The target is 6-carboxy-5,6,7,8-tetrahydropterin synthase from Chromatiaceae.

Target sequence: MAWRVGSSRGGRTHPRRTGGGHERRFGLAEQTLTRIEISKDYLNFSAGHFTIFSATERENLHGHNFQVRCAVTAAVGPNGLAFDYVELKQVLKALCDTFDEQLLLPELSPYLRLERQQGQVVALFADERMTFLERDVLLLPIRNVTIEELAPLLLERLRDRPELADMRLQRIELGVSSGSGQWAVASSGPPQIGS

Starting nanobody, numbered sequentially along the chain: EVQLVESGGGLVQPGGSLRLSCAASGVTVSNYVGGWFRQAPGKGREFVATHSGAGSGGRTNYADSVKGRFTISRDNAGNSVYLQMNSLRAEDTAVYYCLFLRLVAKVSEGGYSYWGQGTQVTVSS

In silico complex, binder last:
């Protein structure tokens, strides 16, 4: 059985602060952090959805061309490079493609019941019944399909990509917009392994 | 062939603790979002907690009503999810459903979600 190619792990660990004012610890000037913004036209997905407001009120089904952008904060290495920008762009594109040309439905909604019947997804909302082909539907582990919930979901999926492990990012910000100039931005700080 | 084996439900007094367990068999769910949903009699279902599946140190998310009292975790392989429930209250009484949800590119590929049969938790005062 073929195994995954062995992962390359950096041997470096974040220097531990020891307290005190002595110069033996690395100062901030020696570990300059740079925030790099990635906003490319191809980082988007076209998807259908509706927002649910209550047990009896929802939007009509409609769609957006959702835009995605990302900013990452990383230390600049001795050679003037922080990480592989091409690889990060490829990961972001693959993430966007997962959602493209799909109807997005929220599996964790208290108001929308989802049933699977003979290759179909049946969505029940109040007295309404909507039926879709499974190939057209992406079920999401969120409560409502809003940019406020999409941003942290996409951030979670991005942070879980193995490609990011080698980049040693200190902070990741991921923004989602539905196209009206409104952005929801989710962020995570560095792994805080205190010891 | 695919089974979610839930355990740990039962009767407990207010302020008590229970630990729910859910193990997937017949399928690997290490990359799935694992979690718990609950439904009290006469109420709609309610999100409780999730634990992301990929990578070590996966992210957790909690409903406001349980934050600080409940802790979700997974085993090292990621095929089981646990819910430690402390400081239980009468309003926590519900059937608790284990779930594993994956983000797949297409629903048509199958295997995108699994739900347990539920385990009863009763907090009697």
């Amino acid at each position: 059985m073929a195994w995954r190619v062995g992962s390359s792990r950096g041997g470096r660990t974040h220097p531990r602060r020891t307290g005190g004012g002595h110069e033996r610890r690395f100062g901030l000037a020696e570990q300059t952090l740079t925030r790099i913004e990635i906003s490319k036209d191809y980082l988007n997905f076209s998807a259908g959805h509706f927002t649910i407001f209550s047990a009896t009120e929802r939007e009509n089904l409609h769609g957006h061309n959702f835009q995605v952008r990302c900013a990452v904060t990383a230390a600049v290495g001795p050679n003037g490079l922080a990480f592989d920008y091409v690889e990060l762009k490829q990961v972001l594109k693959a993430l966007c493609d997962t959602f493209d040309e799909q109807l997005l439905l929220p599996e964790l909604s208290p108001y929308l019941r989802l049933e699977r019947q003979q290759g179909q997804v049946v969505a029940l909302f109040a007295d309404e019944r909507m039926t879709f082909l499974e190939r057209d539907v992406l079920l999401l582990p969120i409560r409502n399909v809003t940019i406020e919930e999409l941003a942290p979901l996409l951030l979670e999926r991005l942070r879980d990509r193995p490609e990011l492990a080698d980049m040693r990012l200190q902070r990741i910000e991921l923004g989602v917009s539905s196209g009206s100039g409104q952005w929801a931005v989710a962020s995570s700080g560095p792994p805080q392994i205190g010891s | 062939e695919v089974q979610l084996v839930e355990s740990g439900g039962g009767l407990v007094q207010p302020g008590g603790s229970l630990r729910l367990s859910c193990a997937a068999s017949g399928v690997t769910v290490s990359n799935y979002v694992g979690g718990w949903f609950r439904q009290a009699p006469g109420k709609g279902r309610e999100f409780v907690a999730t634990h992301s599946g990929a990578g070590s140190g996966g992210r957790t998310n909690y409903a406001d009503s349980v934050k600080g009292r409940f802790t979700i975790s997974r085993d090292n392989a990621g095929n089981s999810v646990y819910l430690q429930m402390n400081s239980l209250r009468a309003e926590d009484t519900a059937v608790y459903y284990c779930l594993f949800l994956r983000l797949v590119a297409k629903v048509s590929e199958g295997g995108y979600s699994y739900w347990g049969q539920g385990t009863q938790v009763t907090v009697s005062s």

The structures and binding effects described here were computed, not measured, so however plausible they seem, they remain predictions.

K106L, in the binder's CDR3, was computed to be unfavorable. The lysine had only grazed the target's Q102, R135 and V137, and the leucine variant could not be placed reliably. Such light contacts do not explain the loss, though the site may prefer a polar side chain.

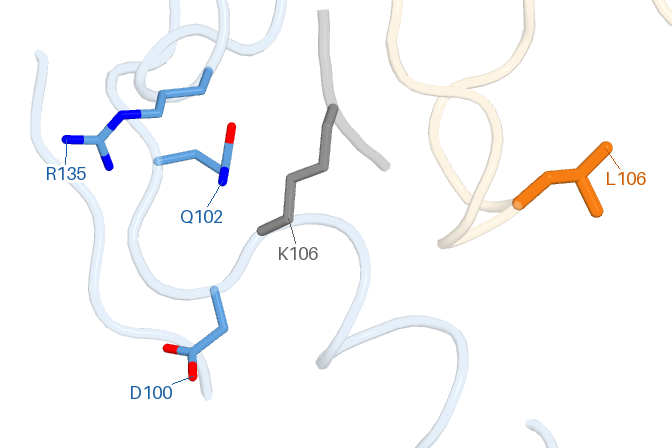
K106L laid onto the earlier pose near the target's D100, Q102 and R135, with the old side chain gray, the new one orange and target residues blue. The close-ups each come from a single predicted structure, whose polar contacts are dashed; some don't hold up in repeat predictions, and the text doesn't count them.

L103V/V104K/Y112D, all in CDR3, gave a poorer predicted binder with an uncertain pose. The binder's L103 had rested against the target's R157, V104 had brushed T98 and L138, and Y112 had lain against R116 and L139, hydrogen-bonding to the arginine. Putting charges beside those target leucines may have been costly, but no single substitution can be blamed.

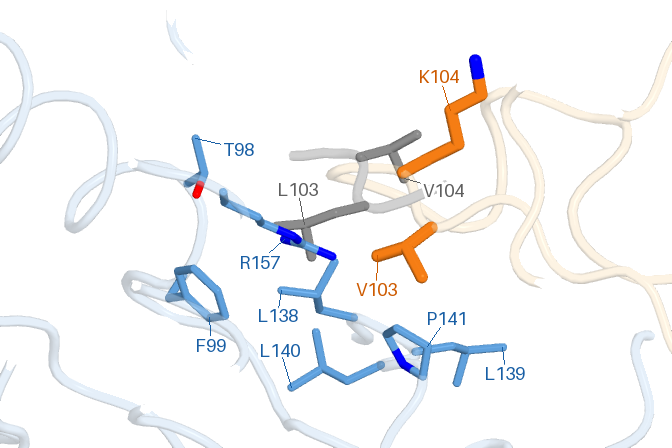
L103V and V104K with the target's T98, F99, L138, L139 and R157.

L101E was predicted to be harmful. This CDR3 leucine had nestled against the target's E107, L108 and P141, and without it no convincing pose emerged. A glutamate probably suits neither the nonpolar surface nor the acidic neighbor.

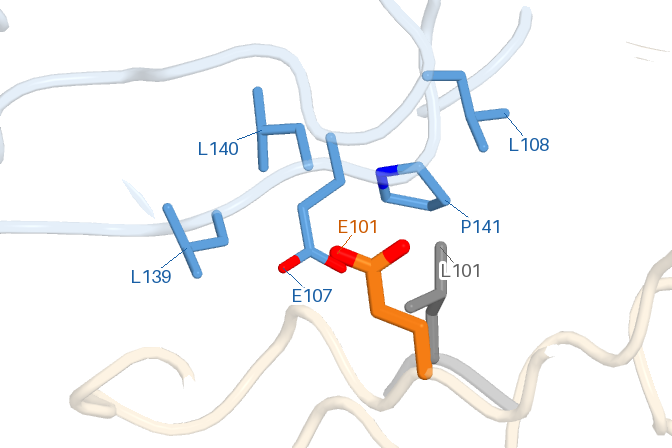
L101E laid onto the earlier pose beside the target's E107, L108 and P141.

The L103F/Y112K variant was also a poorer predicted binder, with no dependable placement. Lysine removed the ring that had covered the target's R116 and L139 and may have been repelled by that arginine. The effect of phenylalanine at the site facing the target's R157 could not be separated out.

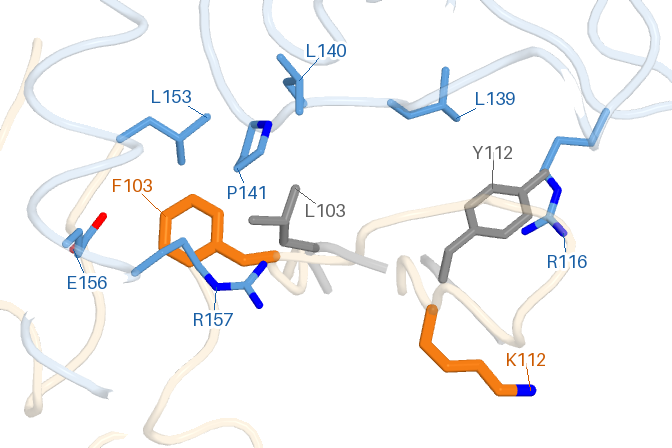
L103F and Y112K with the target's R116, L139, L153, E156 and R157.

R102G was computed to be unfavorable and left the pose in doubt. The binder's arginine had made no lasting contact with the target, so the cause may lie within CDR3, which a glycine could loosen.

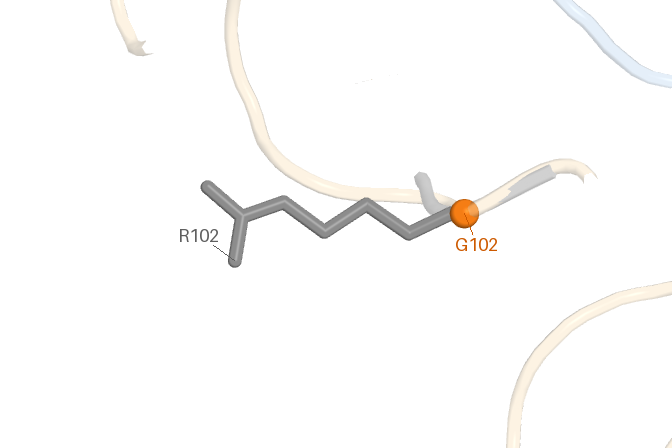
R102G, with no target residue close enough to draw.

N31R/R102P/V104I was predicted to be helpful and became the best design so far. Where valine had made only glancing contact, the larger I104 settled against the target's F99, L138 and R157. The binder's P102 brushed the target's P141 and may have stiffened the loop, while position 31 in CDR1 still had no steady partner. Elsewhere, the binder's S113 gained a hydrogen bond to the target's E107, and its S52 and Y112 lost some packing. Better filling of a nonpolar patch is a plausible explanation, though the credit is shared.

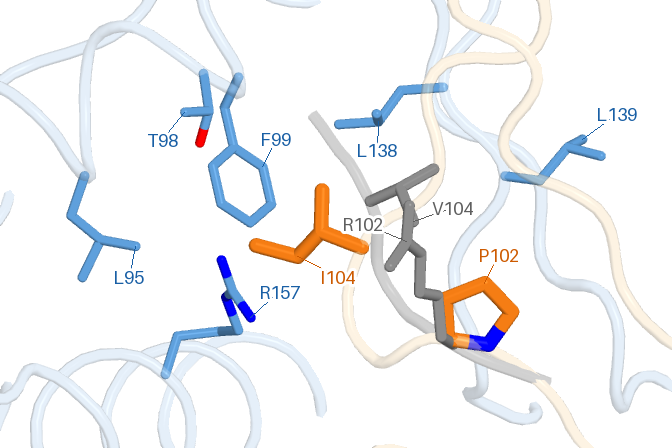
V104I and R102P, with the old binder laid onto the new pose, near the target's F99, L138 and R157.

L99Y/P102L/V107Y, all in CDR3, was computed to be strongly unfavorable, and no trustworthy pose was found. The binder's V107 had fitted against the target's V121, E134 and L139, while L99 and P102 had skimmed the target's L108 and P141, respectively. The larger side chains may have crowded the interface, and losing the proline may have relaxed the loop.

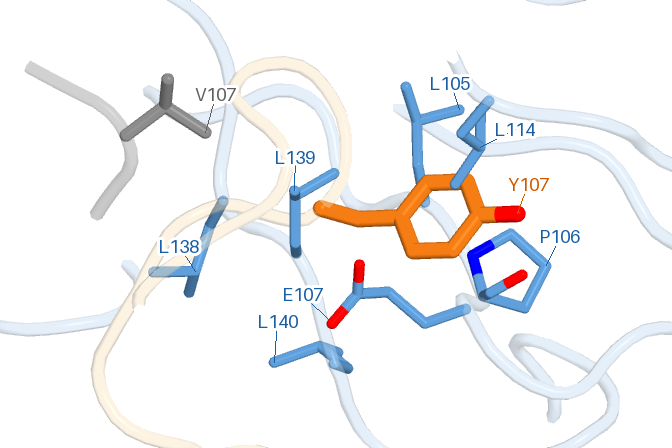
V107Y laid onto the earlier pose near the target's L114, L138 and L139.

V107P/Y112W produced a better predicted binder and was carried forward. P107 kept the valine's contacts, added the target's V137 and made a backbone hydrogen bond to R116. Tyrosine at binder position 112 had by now been resting only on the target's R116, whereas tryptophan spread over E115, R116, V121 and L139. The binder's K106 also gained hydrogen bonds to the target's Q102 and the backbone of R135 and V137. A compact ring and a broad one seem to have covered this patch well together.

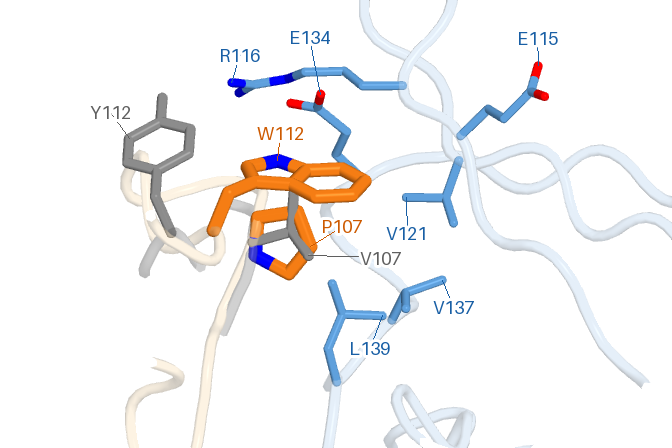
V107P and Y112W with the target's E115, R116, V121, E134, V137 and L139.

R31N/S56T/W112Y was predicted to be harmful. The restored tyrosine stayed against the target's R116 and hydrogen-bonded to E134, but gave up E115, V121 and L139. Binder positions 31 and 56 lost only faint contacts, with the target's D160 and with R159 and Q192, respectively. The smaller ring is the likeliest cause, although it was not tested alone.

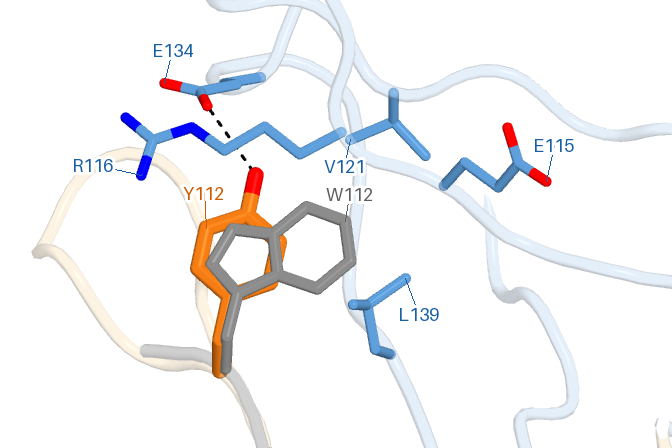
W112Y with the target's E115, R116, V121, E134 and L139.

G55R, in CDR2, was computed to be favorable, making it the best design so far. The glycine had no stable contact, but arginine reached toward the target's C-terminal tail, hydrogen-bonding to the backbone of Q192 and lying against I193. Its long chain and polar tip appear to have extended the edge of the interface.

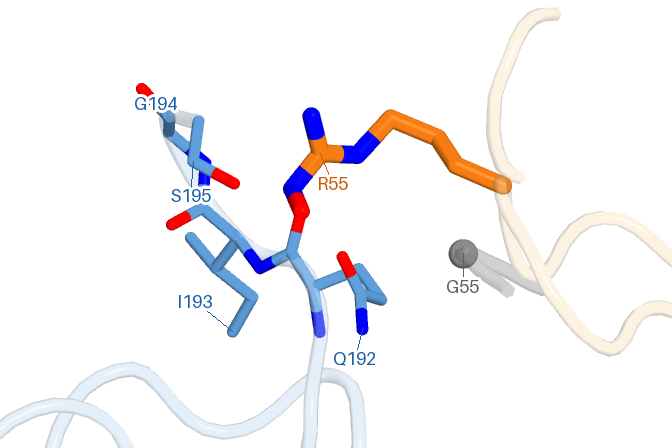
G55R beside the target's Q192, I193, G194 and S195.

With R59L/L103Y, the nanobody was a poorer predicted binder. R59 in CDR2 had leaned on the target's P152 and formed a salt bridge with E156, which leucine could only sit against. The binder's Y103 kept the target's R157 but lost the leucine's contacts with L153 and E156. New contacts from the binder's R55 and A105 evidently did not compensate, and the missing charge pair is a reasonable suspect.

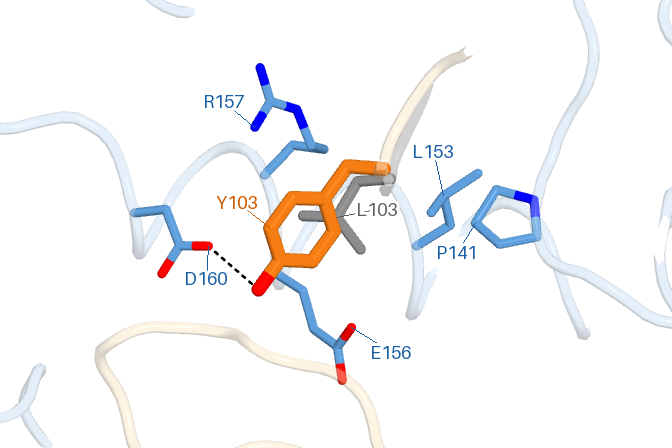
L103Y with the target's L153, E156, R157 and D160.

S56Y/L99G/S113N was predicted to be very harmful, and its placement was unreliable. The binder's S56 and L99 had lightly touched the target's Q192 and L108, respectively, and S113 had hydrogen-bonded to E107. Added bulk in CDR2 or a cavity at the base of CDR3 could be responsible, but the old contacts do not settle it.

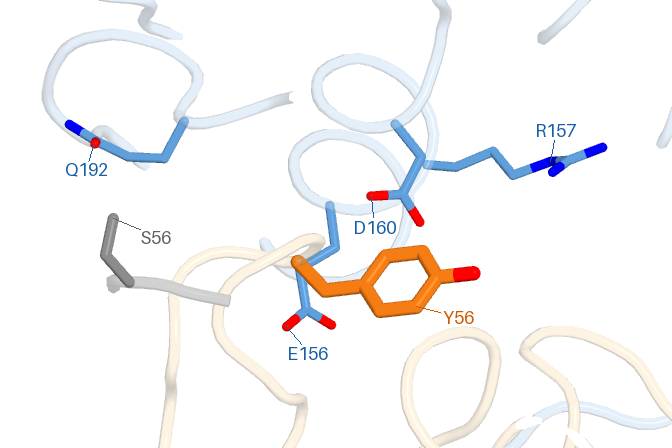
S56Y laid onto the earlier pose near the target's E156, R157, D160 and Q192.

L103W/S113G was computed to be favorable, and both substitutions were kept. Tryptophan traded the leucine's contacts with the target's L153 and E156 for D160 while staying against R157, whose flat charged group can suit an aromatic ring. Glycine gave up the hydrogen bond to the target's E107, and the binder's K106 lost its bonds to Q102 and R135. In exchange, the binder's L99 and A105 pressed against the target's L108 and L139, and R59 gained a backbone hydrogen bond to E156. The benefit may have come from this wider resettling as much as from the ring.

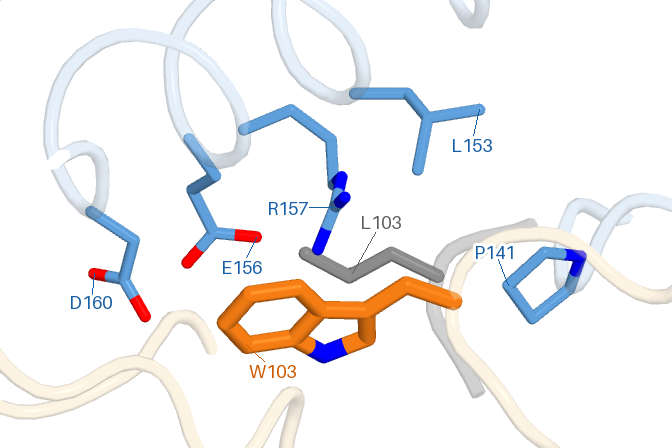
L103W with the target's L153, E156, R157 and D160.

L101N made a much poorer predicted binder. Asparagine hydrogen-bonded to the target's E107 but lost the leucine's snug fit against E107, L108 and P141. The pose shifted, and the binder's R59 came away from the target's P152 and lost its salt bridge with E156. Together with L101E, this suggests that the site needs nonpolar bulk.

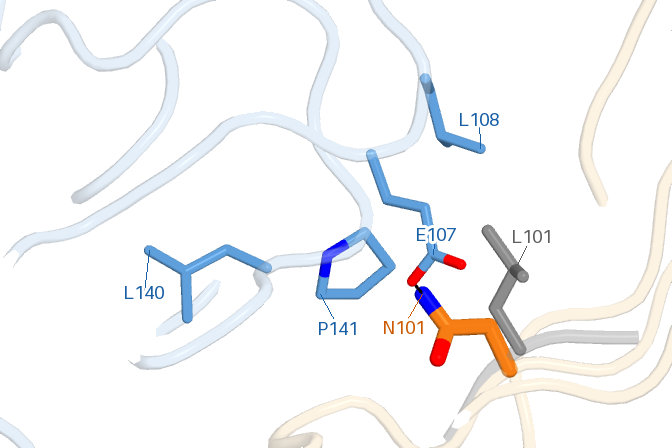
L101N with the target's E107, L108 and P141.

G57L/L101I was computed to be strongly unfavorable. Isoleucine met the same target residues as leucine, and position 57 in CDR2 lost only a slight touch with the target's Q192, so the contacts do not account for the drop. The loop may need its glycine, or the branching of isoleucine may fit less well.

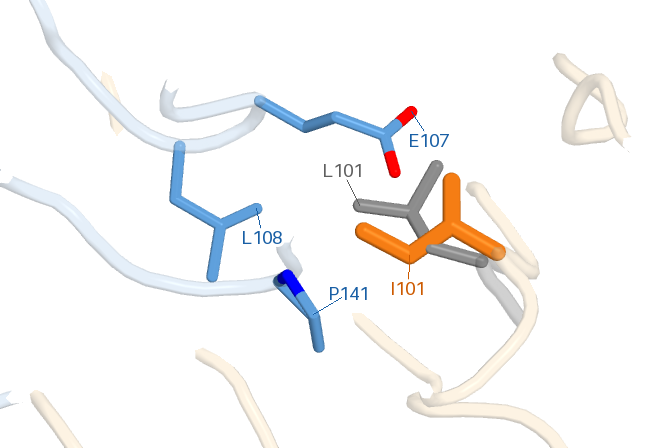
L101I with the target's E107, L108 and P141.

P102S was predicted to be harmful. Proline had grazed the target's E107 and P141, and serine still grazed P141. Farther off, the binder's W112 picked up the target's L114, while R59 lost its salt bridge with E156. As with the earlier glycine, this position seems to matter through loop shape more than direct contact.

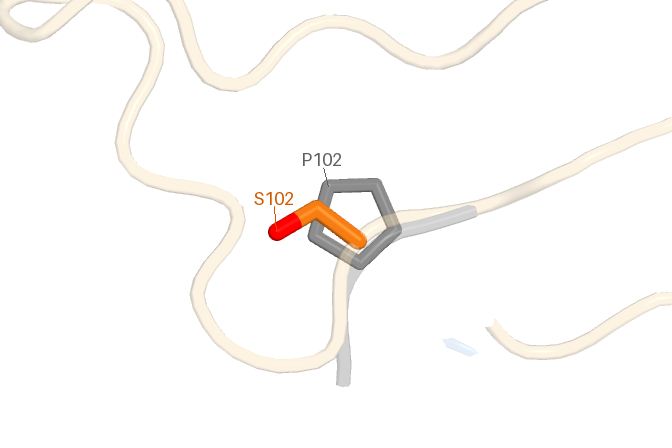
P102S, with no target residue near enough to draw.

G58L/R59V/G113Y was a far poorer predicted binder. Valine lost the arginine's salt bridge and backbone hydrogen bond to the target's E156, along with its contact with P152, and the neighboring L58 found no steady partner. The binder's Y113 lay against the target's E107 and hydrogen-bonded to the backbone of L114, but L99, W103 and I104 each lost a contact, despite some gains elsewhere. Removing R59 again accompanied a worse prediction, though again alongside other substitutions.

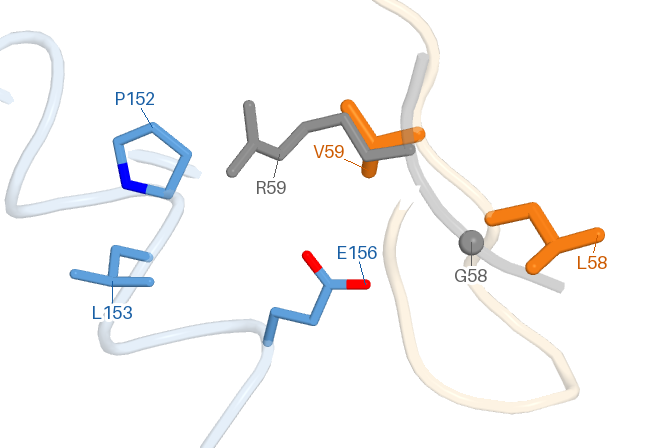
R59V and G58L with the target's P152, L153 and E156.

The best design overall was the variant that added L103W/S113G, carrying N31R/G55R/R102P/L103W/V104I/V107P/Y112W/S113G in all. It was a far better predicted binder than the starting nanobody, with a confidently modelled interface.

Final sequence: EVQLVESGGGLVQPGGSLRLSCAASGVTVSRYVGGWFRQAPGKGREFVATHSGARSGGRTNYADSVKGRFTISRDNAGNSVYLQMNSLRAEDTAVYYCLFLPWIAKPSEGGWGYWGQGTQVTVSS

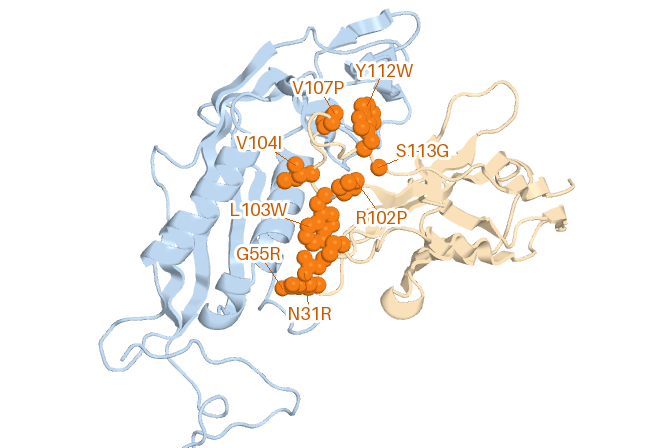
The whole final complex, with the target pale blue, the binder pale orange and side chains that differ from the start shown as orange spheres.

Against this target, the predictions favor a well-shaped, largely nonpolar CDR3. The clearest preference is leucine at binder position 101, against the target's E107, L108 and P141, with framework F37 and T50 of CDR2 also covering L108. They favor isoleucine at 104 for the target's F99 and L138, and proline at 107 with tryptophan at 112 for the patch around V121 and L139. Tryptophan at 103 suits the target's R157 and D160 when paired with glycine at 113, and proline at 102 probably holds the loop in shape.

In CDR2, the predictions favor arginine at 59 to pair with the target's E156. Arginine at 55 was also predicted to help, although its contacts with the tail were not evident in the final model. The computed results argue against polar side chains at binder position 101, serine or glycine at 102 and leucine at 106. More tentatively, since these came in combinations, they argue against charges at 104 or 112, tyrosine at 107 and bulky side chains at 56 to 58.